Side-chain swaps in a nanobody against glutaredoxin-2

The starting design is a nanobody modelled against a helical surface and neighbouring strand of mitochondrial glutaredoxin-2 from Lophotrochozoa. All structures and binding effects here are inferred by computation, not observed.

Target sequence: MNSLRTLVKCTGSSLLRVSQRNIMGSLFSSDTGSSNPELEQFVKEKINGNCVMVFSKTTCGFCRMAKETLNNAGATYEALEINNRPDAYEIQSILGKMTGSTTVPRVFINGKCIGGGSETKSLHNAGKLIPMIEDCGIKASL

Starting nanobody: QVQLVESGGGLVQAGGSLRLSCAASGSISNALFMGWYRQAPGKQRELVAAILLLGSIRYADSVKGRFTLSRDNAKNTVYLQMNSLKPEDTAVYYCNVYLGEDYWGQGTQVTVSS

Predicted starting complex, target first:
């Protein structure tokens, strides 16, 4: 609950474990931080299954900036466009609990949140983005 | 909030060595990027060396073979061993850690005399 949690607004992958303690509570009402464990698992699988993962809306200018920045960095990325999904707001809520922000874009490298479109651009301009992507060790297979 | 404190800068003759240290006030084990930048007067800040989340290390071409980046997670400290120093290495060296946002040290001056 301290400075590390402030620092981890974009590292999101560590929020998952509360529900394993009390299966009975999950059956009747969520007594965890998650009301949809299957959707939460889906989101985590997208994040952990891709070197670069973008949660995005096709109508969002910052989402386009993030994608353009990743393309300029030579990245292969996976994107989930949520604007036509009935569960879009729930996905954003899950991302908000994981990262400290419900906004799109939400960009992940190696399972850790790097921020949104502005942060992605700033990392590229600082020469950090390409090394972060290459750290995956799987650039050629993406 | 993480605070970064650099030390180890100073004046050294060409061919000499310095070891820079960057002590963090909190855990850096989950940092997506940690390392050193430098900025000479009138030039843009440039990446010198970085350790990435999964442990890969990157060096600027100008320092490869002369500089060694390392970390001590128990001490939350990042080190830059600088050997065979040249006058063109003269700069302010900044420690940098990215944990979803940037943290910067205050900078430490390195001056290499010919």

Numbering runs sequentially along each chain, not by an antibody scheme. The binder's CDR1 touches target Lys112, Lys128 and Met132, while CDR2 lies over Pro131 and Asp135. Framework Tyr37 and CDR3 flank target Lys128. Every swap is made in the binder, on the best design so far.

1. In CDR3, Leu99 has no steady contact and Asp102 forms a salt bridge with target Lys128. Do Leu99Phe and Asp102Glu increase binding, decrease it or leave it unchanged? Predicted binding decreases, and both are dropped. Glu102 keeps the bridge and Phe99 only grazes the target. Binder Ser56 loses its backbone hydrogen bond to target Asp135, which may explain the decline.

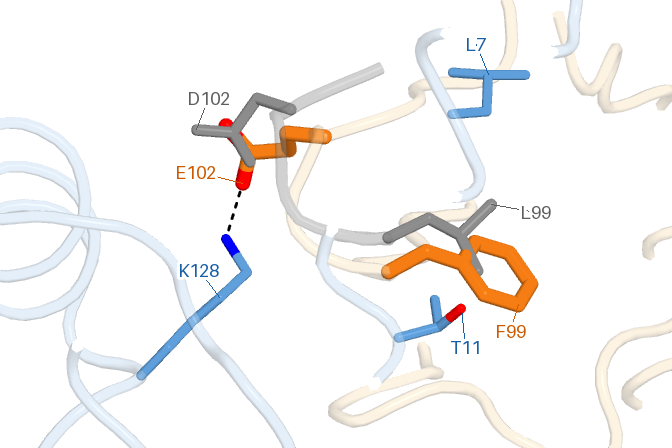
Asp102Glu and Leu99Phe with target Leu7, Thr11 and Lys128, showing old side chains in gray, new ones in orange and target residues in blue. Dashes in these pictures mark polar contacts in a single prediction; only those that persist from model to model count as bonds in the text.

2. In CDR1, Leu32 touches target Lys112, and Phe33 touches Lys128 and Met132. Could Leu32Met with Phe33Leu give a tighter hold? Yes, a tighter hold is predicted, and both carry forward. Met32 reaches target Ile114 and Met132 as well as Lys112, while Leu33 keeps only Lys128. Flexible methionine may fit better between strand and helix, though neither swap is tested alone.

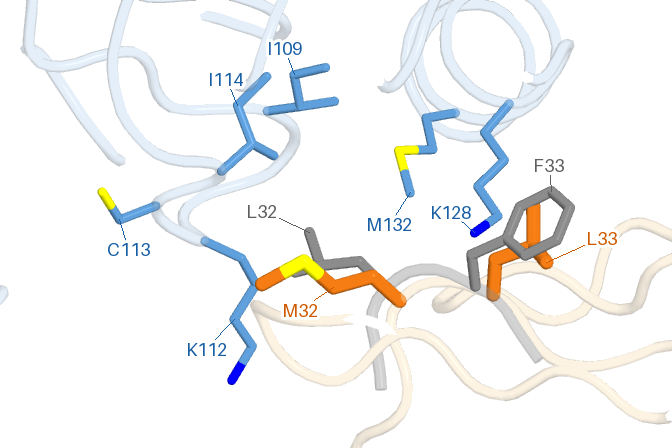
Leu32Met and Phe33Leu with target Lys112, Ile114, Lys128 and Met132.

3. Leu54 touches target Asn110, Asp135 and Lys139. Arg58 meets target Pro131 and pairs with Glu134, while Tyr98 touches Leu123 and Met132 and hydrogen-bonds to Ile114's backbone. How do Leu54Arg, Arg58Tyr and Tyr98Phe affect complex formation? It is predicted to be favoured, and all three are kept. Arg54 hydrogen-bonds to target Asn110 and reaches Cys136 and Ile138, Tyr58 rests on Pro131, and Phe98 adds Lys128, to which binder Tyr37 gains a hydrogen bond. Together these gains apparently outweigh the lost salt bridge and Ile114 bond.

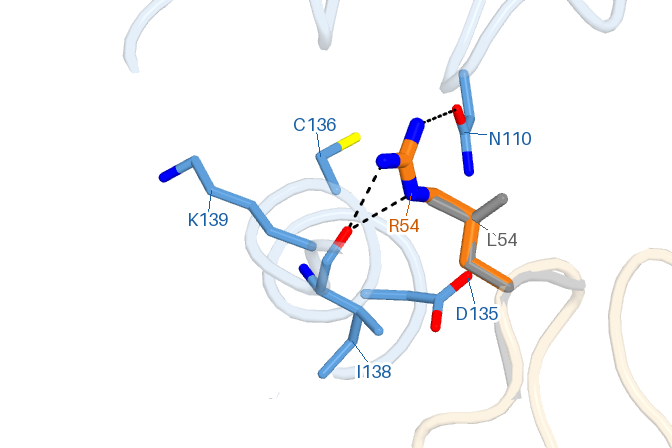
Leu54Arg with target Asn110, Asp135, Cys136 and Ile138, the old binder laid onto the new pose.

4. Met32 contacts target Lys112 and Met132, and Asn96 hydrogen-bonds to Lys128. Do Met32Ile and Asn96Tyr impair binding? Yes, predicted binding is badly impaired, so neither stays. Both positions keep their partners, but Tyr37 loses its bond to target Lys128 and Phe98 its contact there. The bulky Tyr96 may crowd that lysine.

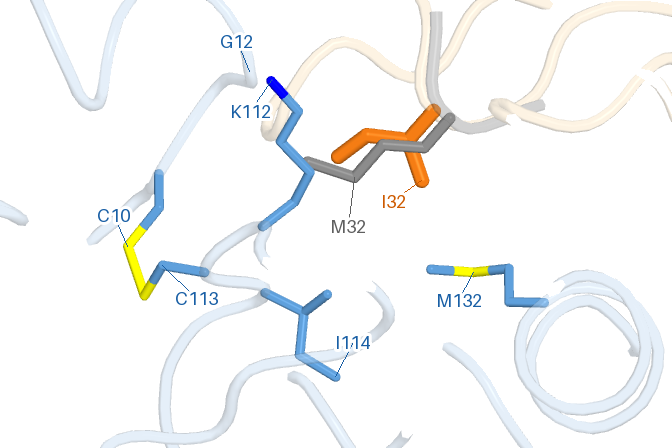
Met32Ile with target Lys112, Ile114 and Met132.

5. Leu33 touches target Lys128, Leu52 covers Pro131, Met132 and Asp135, and Ser56 hydrogen-bonds to Asp135. Is a design with Leu33Tyr, Leu52Gly and Ser56Asp predicted to be an improvement? No, it is a large step backward and is discarded. No reliable placement emerges. Plausibly, glycine removes helix packing while Asp56 repels target Asp135.

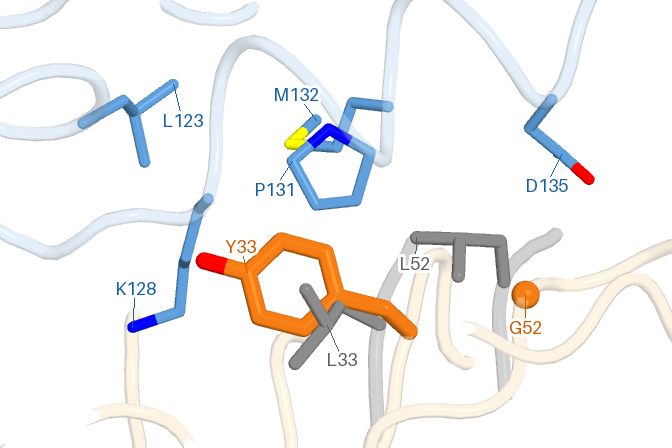
Leu33Tyr and Leu52Gly laid onto the earlier pose, with target Lys128, Pro131, Met132 and Asp135.

6. Leu53 touches target Asn110 and Lys112, Arg54 spans Asn110, Asp135, Cys136 and Ile138, and both backbones bond to Asp135. Would a design with Leu53Ile and Arg54Glu bind better or worse? Much worse, by prediction, so both are dropped. The model cannot dock it confidently. A negative charge beside target Asp135 is a likely cause, though branched Ile53 could also strain the loop.

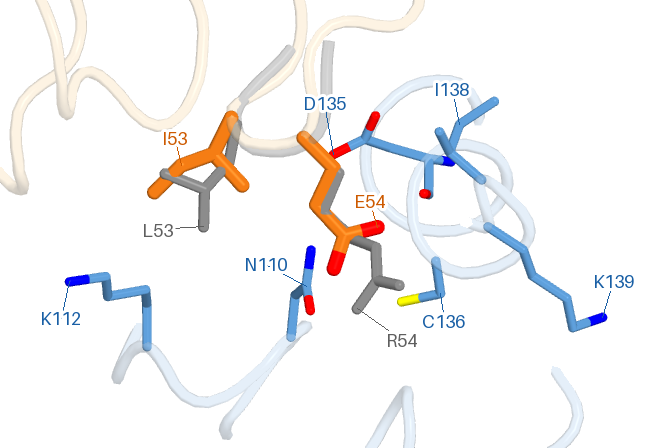
Leu53Ile and Arg54Glu laid onto the earlier pose, with target Asn110, Lys112 and Asp135.

7. Neither Asn30 in CDR1 nor Glu101 in CDR3 touches the target steadily. Is binding increased, decreased or unchanged with Asn30Asp and Glu101Arg? Predicted binding is essentially unchanged, and the swaps are not kept. Both positions remain off the interface, probably why their charges matter little.

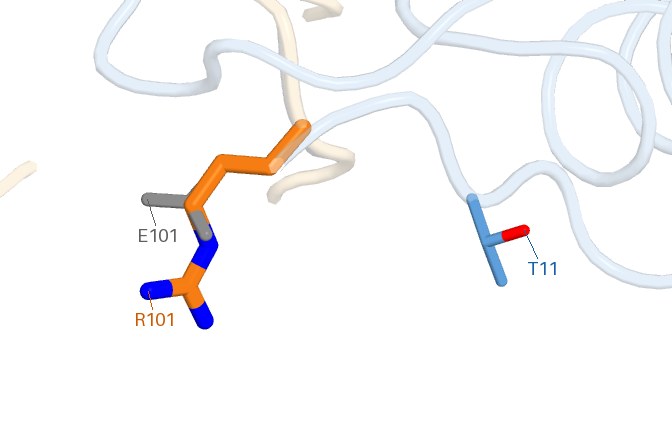
Glu101Arg with target Thr11.

8. Leu52 lies on target Pro131, Met132 and Asp135, while Leu99 has no regular partner. Could Leu52Tyr and Leu99Val tighten the hold? No, the predicted hold is far looser, and neither stays. Tyr52 adds a hydrogen bond to target Lys128's backbone, but the binder shifts, parting Met32 from target Met132 and Phe98 from Lys128. Val99 only brushes the target, so an oversized ring at 52 seems the likelier cause.

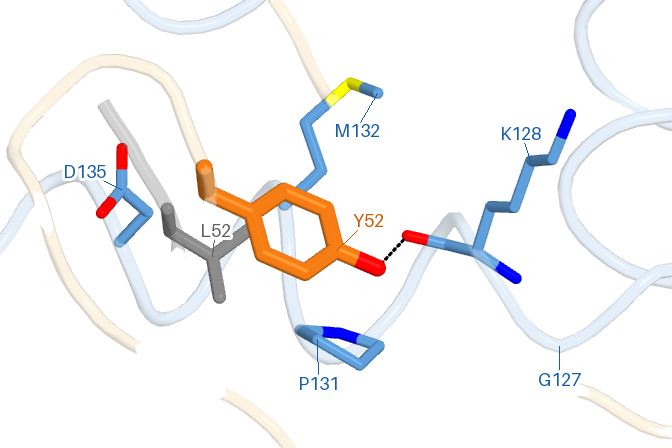
Leu52Tyr with target Lys128, Pro131, Met132 and Asp135.

9. Ser56 bonds to target Asp135, Tyr58 rests on Pro131, and Phe98 contacts Leu123, Lys128 and Met132. What do Ser56Arg, Tyr58Ser and Phe98Ile do to complex formation? It is predicted to be strongly disfavoured, and all are dropped. With no dependable pose, one can only suspect the loss of two rings and the added bulk at 56.

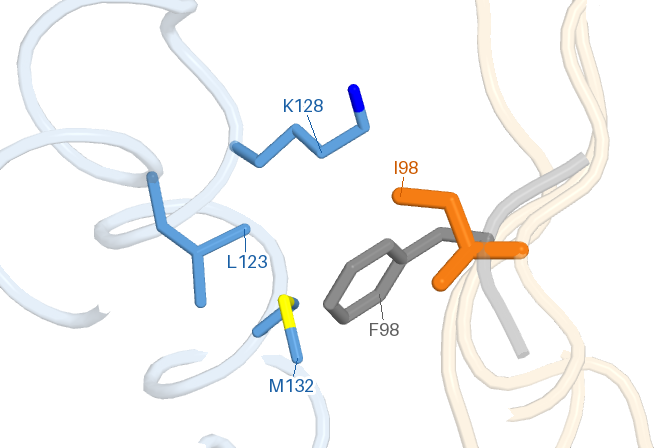
Phe98Ile laid onto the earlier pose, with target Leu123, Lys128 and Met132.

10. Met32 and Leu52 share target Met132, and Ser56 bonds to Asp135 through both backbone and side chain. Do Met32Ile, Leu52Val and Ser56Asn impair binding? Yes, predicted binding is impaired, and none stays. Ile32 keeps its partners, but Val52 no longer reaches target Met132, and Asn56 loses the backbone bond. Thinner packing may contribute, although Leu33 picks up target Met132.

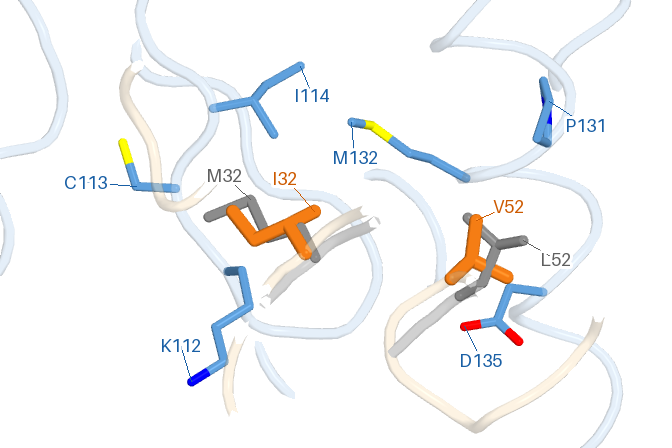
Met32Ile and Leu52Val with target Lys112, Pro131, Met132 and Asp135.

11. Leu52, Arg54 and Ser56 in CDR2 all contact target Asp135. Are Leu52Met, Arg54Tyr and Ser56Tyr predicted to improve on the best design so far? No, they are a long step backward and are discarded. The binder moves, bringing Met52 to target Ile114 and Leu123, Tyr54 to Cys113 and Tyr56 to Lys112. All three leave Asp135, suggesting that new packing cannot replace that anchor.

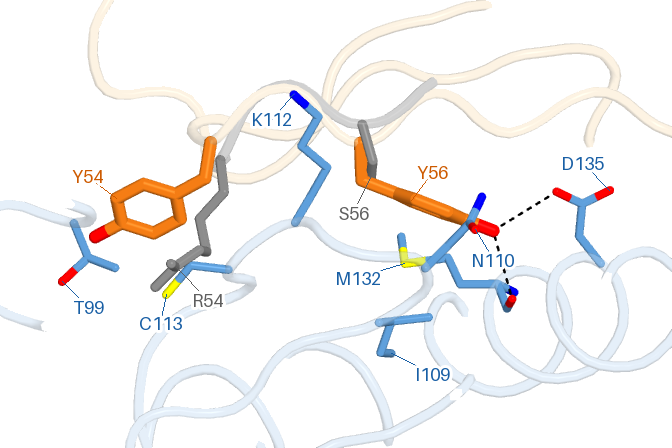
Arg54Tyr and Ser56Tyr with target Asn110, Lys112, Cys113 and Asp135, the old binder laid onto the new pose.

12. Ser56 hydrogen-bonds to target Asp135, and Leu99 makes no lasting contact. Would Ser56Asn with Leu99Gln bind better or worse? Neither, as predicted binding is about the same, and the best design so far stands. Gln99 stays clear, and Asn56 bonds to target Asp135 through its side chain alone. A compact, neutral donor seems sufficient, which points to the other two swaps in design 10.

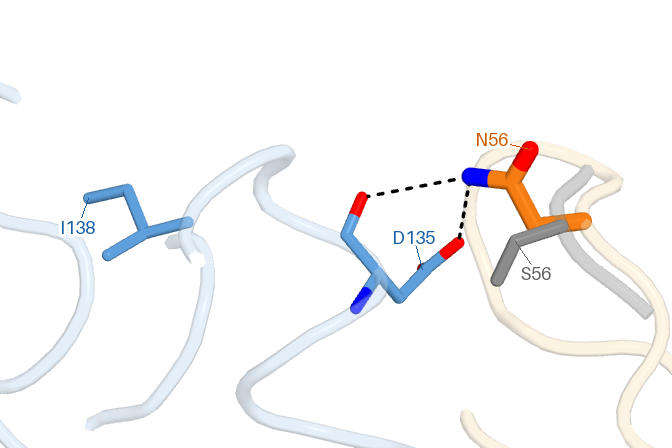
Ser56Asn with target Asp135 and Ile138.

13. Met32 touches target Lys112 and Met132, while Ser56 bonds to Asp135. Do Met32Ile and Ser56Lys increase, decrease or preserve binding? Predicted binding decreases, so both are dropped. Lys56 keeps the backbone bond to target Asp135 but loses the side-chain bond and forms no salt bridge. Ile32 keeps its contacts, yet appears in three poorer designs, so it may share the blame.

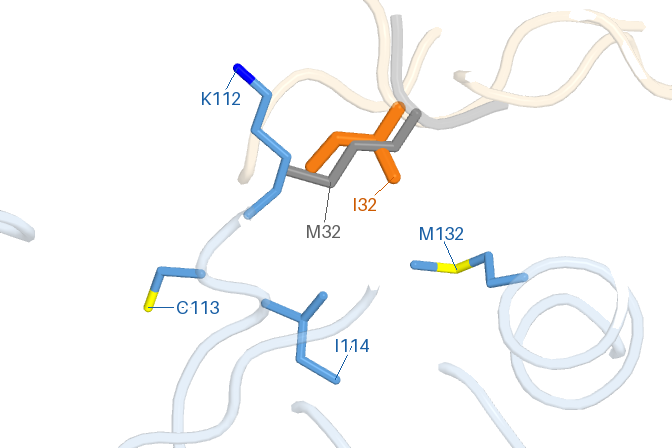
Met32Ile with target Lys112, Ile114 and Met132.

14. Leu52 and Tyr58 both lie against target Pro131. Could Leu52Phe and Tyr58Asn give a tighter hold? No, a much looser hold is predicted, and neither stays. Both positions keep their partners, but binder Tyr37 loses its bond to target Lys128, and Phe98 trades Lys128 for Ile114. A ring at 52 may again disturb the fit, and Asn58 offers proline less surface.

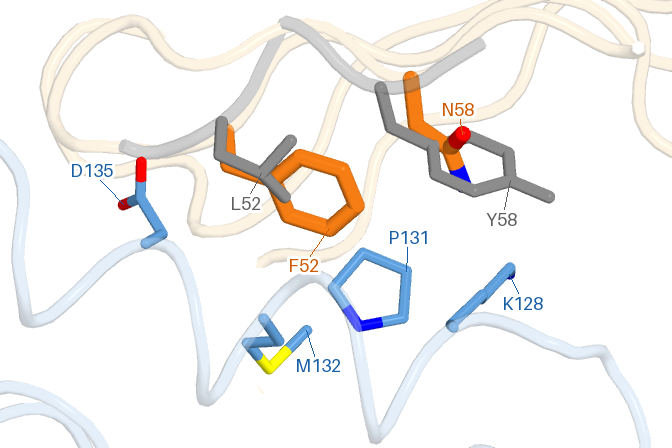
Leu52Phe and Tyr58Asn with target Pro131, Met132 and Asp135.

15. Gly55 grazes target Asp135, and Phe98 contacts Leu123, Lys128 and Met132. How do Gly55Arg and Phe98Glu affect complex formation? It is predicted to be heavily disfavoured, and both are dropped. Arg55 gains nothing, while Glu98 forms salt bridges with target Lys9 and Lys128 but leaves Leu123. Charge pairing probably cannot repay placing a carboxylate on this oily patch.

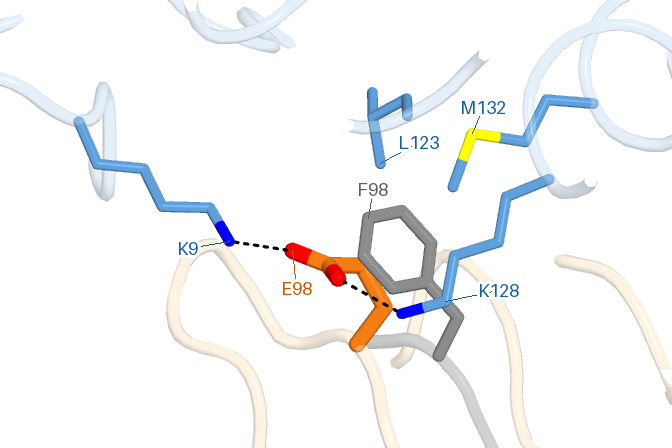
Phe98Glu with target Lys9, Leu123, Lys128 and Met132.

16. Phe98 sits on target Leu123, Lys128 and Met132, beside the unengaged Leu99. Do Phe98Ile and Leu99Thr impair binding? Yes, severely in the prediction, so neither stays. Thr99 remains free, while Ile98 touches only target Lys128, and binder Tyr37 loses its bond there. Hydrophobicity alone seems insufficient without the ring's reach.

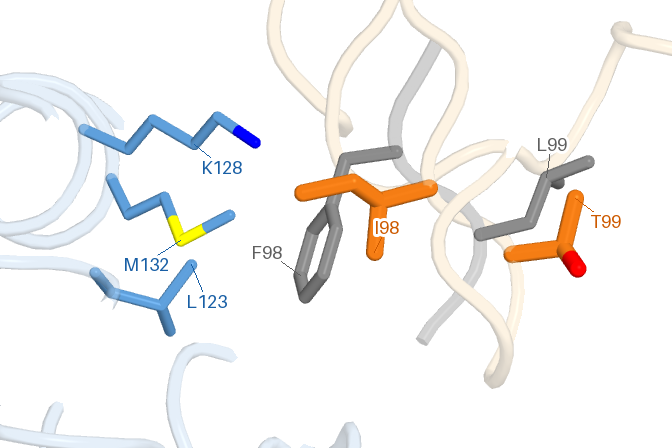
Phe98Ile and Leu99Thr with target Leu123, Lys128 and Met132.

17. Leu33 touches target Lys128, while Leu52 and Phe98 both meet Met132. Is a design with Leu33Phe, Leu52Gly and Phe98Tyr predicted to be an improvement? No, it is a step backward and is set aside. Phe33 adds target Met132 and Tyr98 keeps the ring's contacts, but Gly52 only skims Asp135 and the binder shifts. The missing leucine is a likely cause.

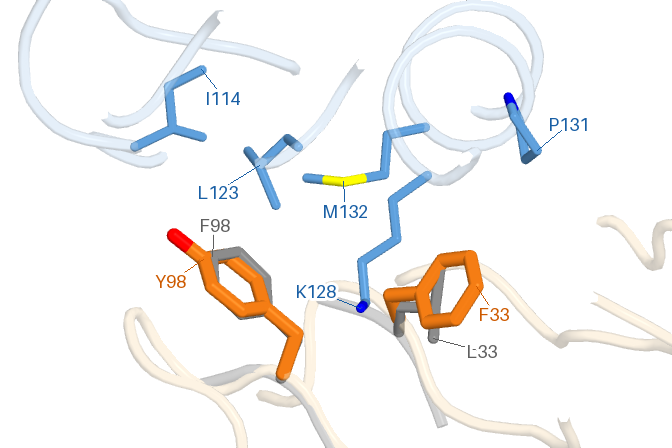
Leu33Phe and Phe98Tyr with target Leu123, Lys128 and Met132.

Design 3 is the best overall, carrying Leu32Met, Phe33Leu, Leu54Arg, Arg58Tyr and Tyr98Phe. It is predicted to bind far better than the start, with a confidently modelled interface.

Final nanobody: QVQLVESGGGLVQAGGSLRLSCAASGSISNAMLMGWYRQAPGKQRELVAAILLRGSIYYADSVKGRFTLSRDNAKNTVYLQMNSLKPEDTAVYYCNVFLGEDYWGQGTQVTVSS

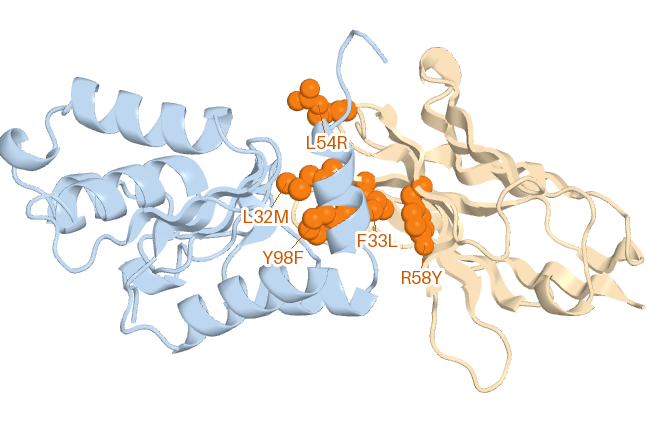
The final complex, with the target pale blue, the binder pale orange and side chains that differ from the start as orange spheres.

The predictions favour a binder that holds target Asp135 with the CDR2 backbone and a compact, neutral donor at 56, and surrounds target Lys128 with Tyr37, Asn96 and Asp102. Around target Met132, they favour methionine at 32, leucine at 52 and an aromatic ring at 98. Leu33, Arg54 and Tyr58 complete the preferred set, though the improving swaps were only tested in groups.

They disfavour designs with acids near target Asp135, larger or smaller residues at 52, bulk at 56 or 96, or no ring at 98. Binder positions 30, 99 and 101 appear to offer little.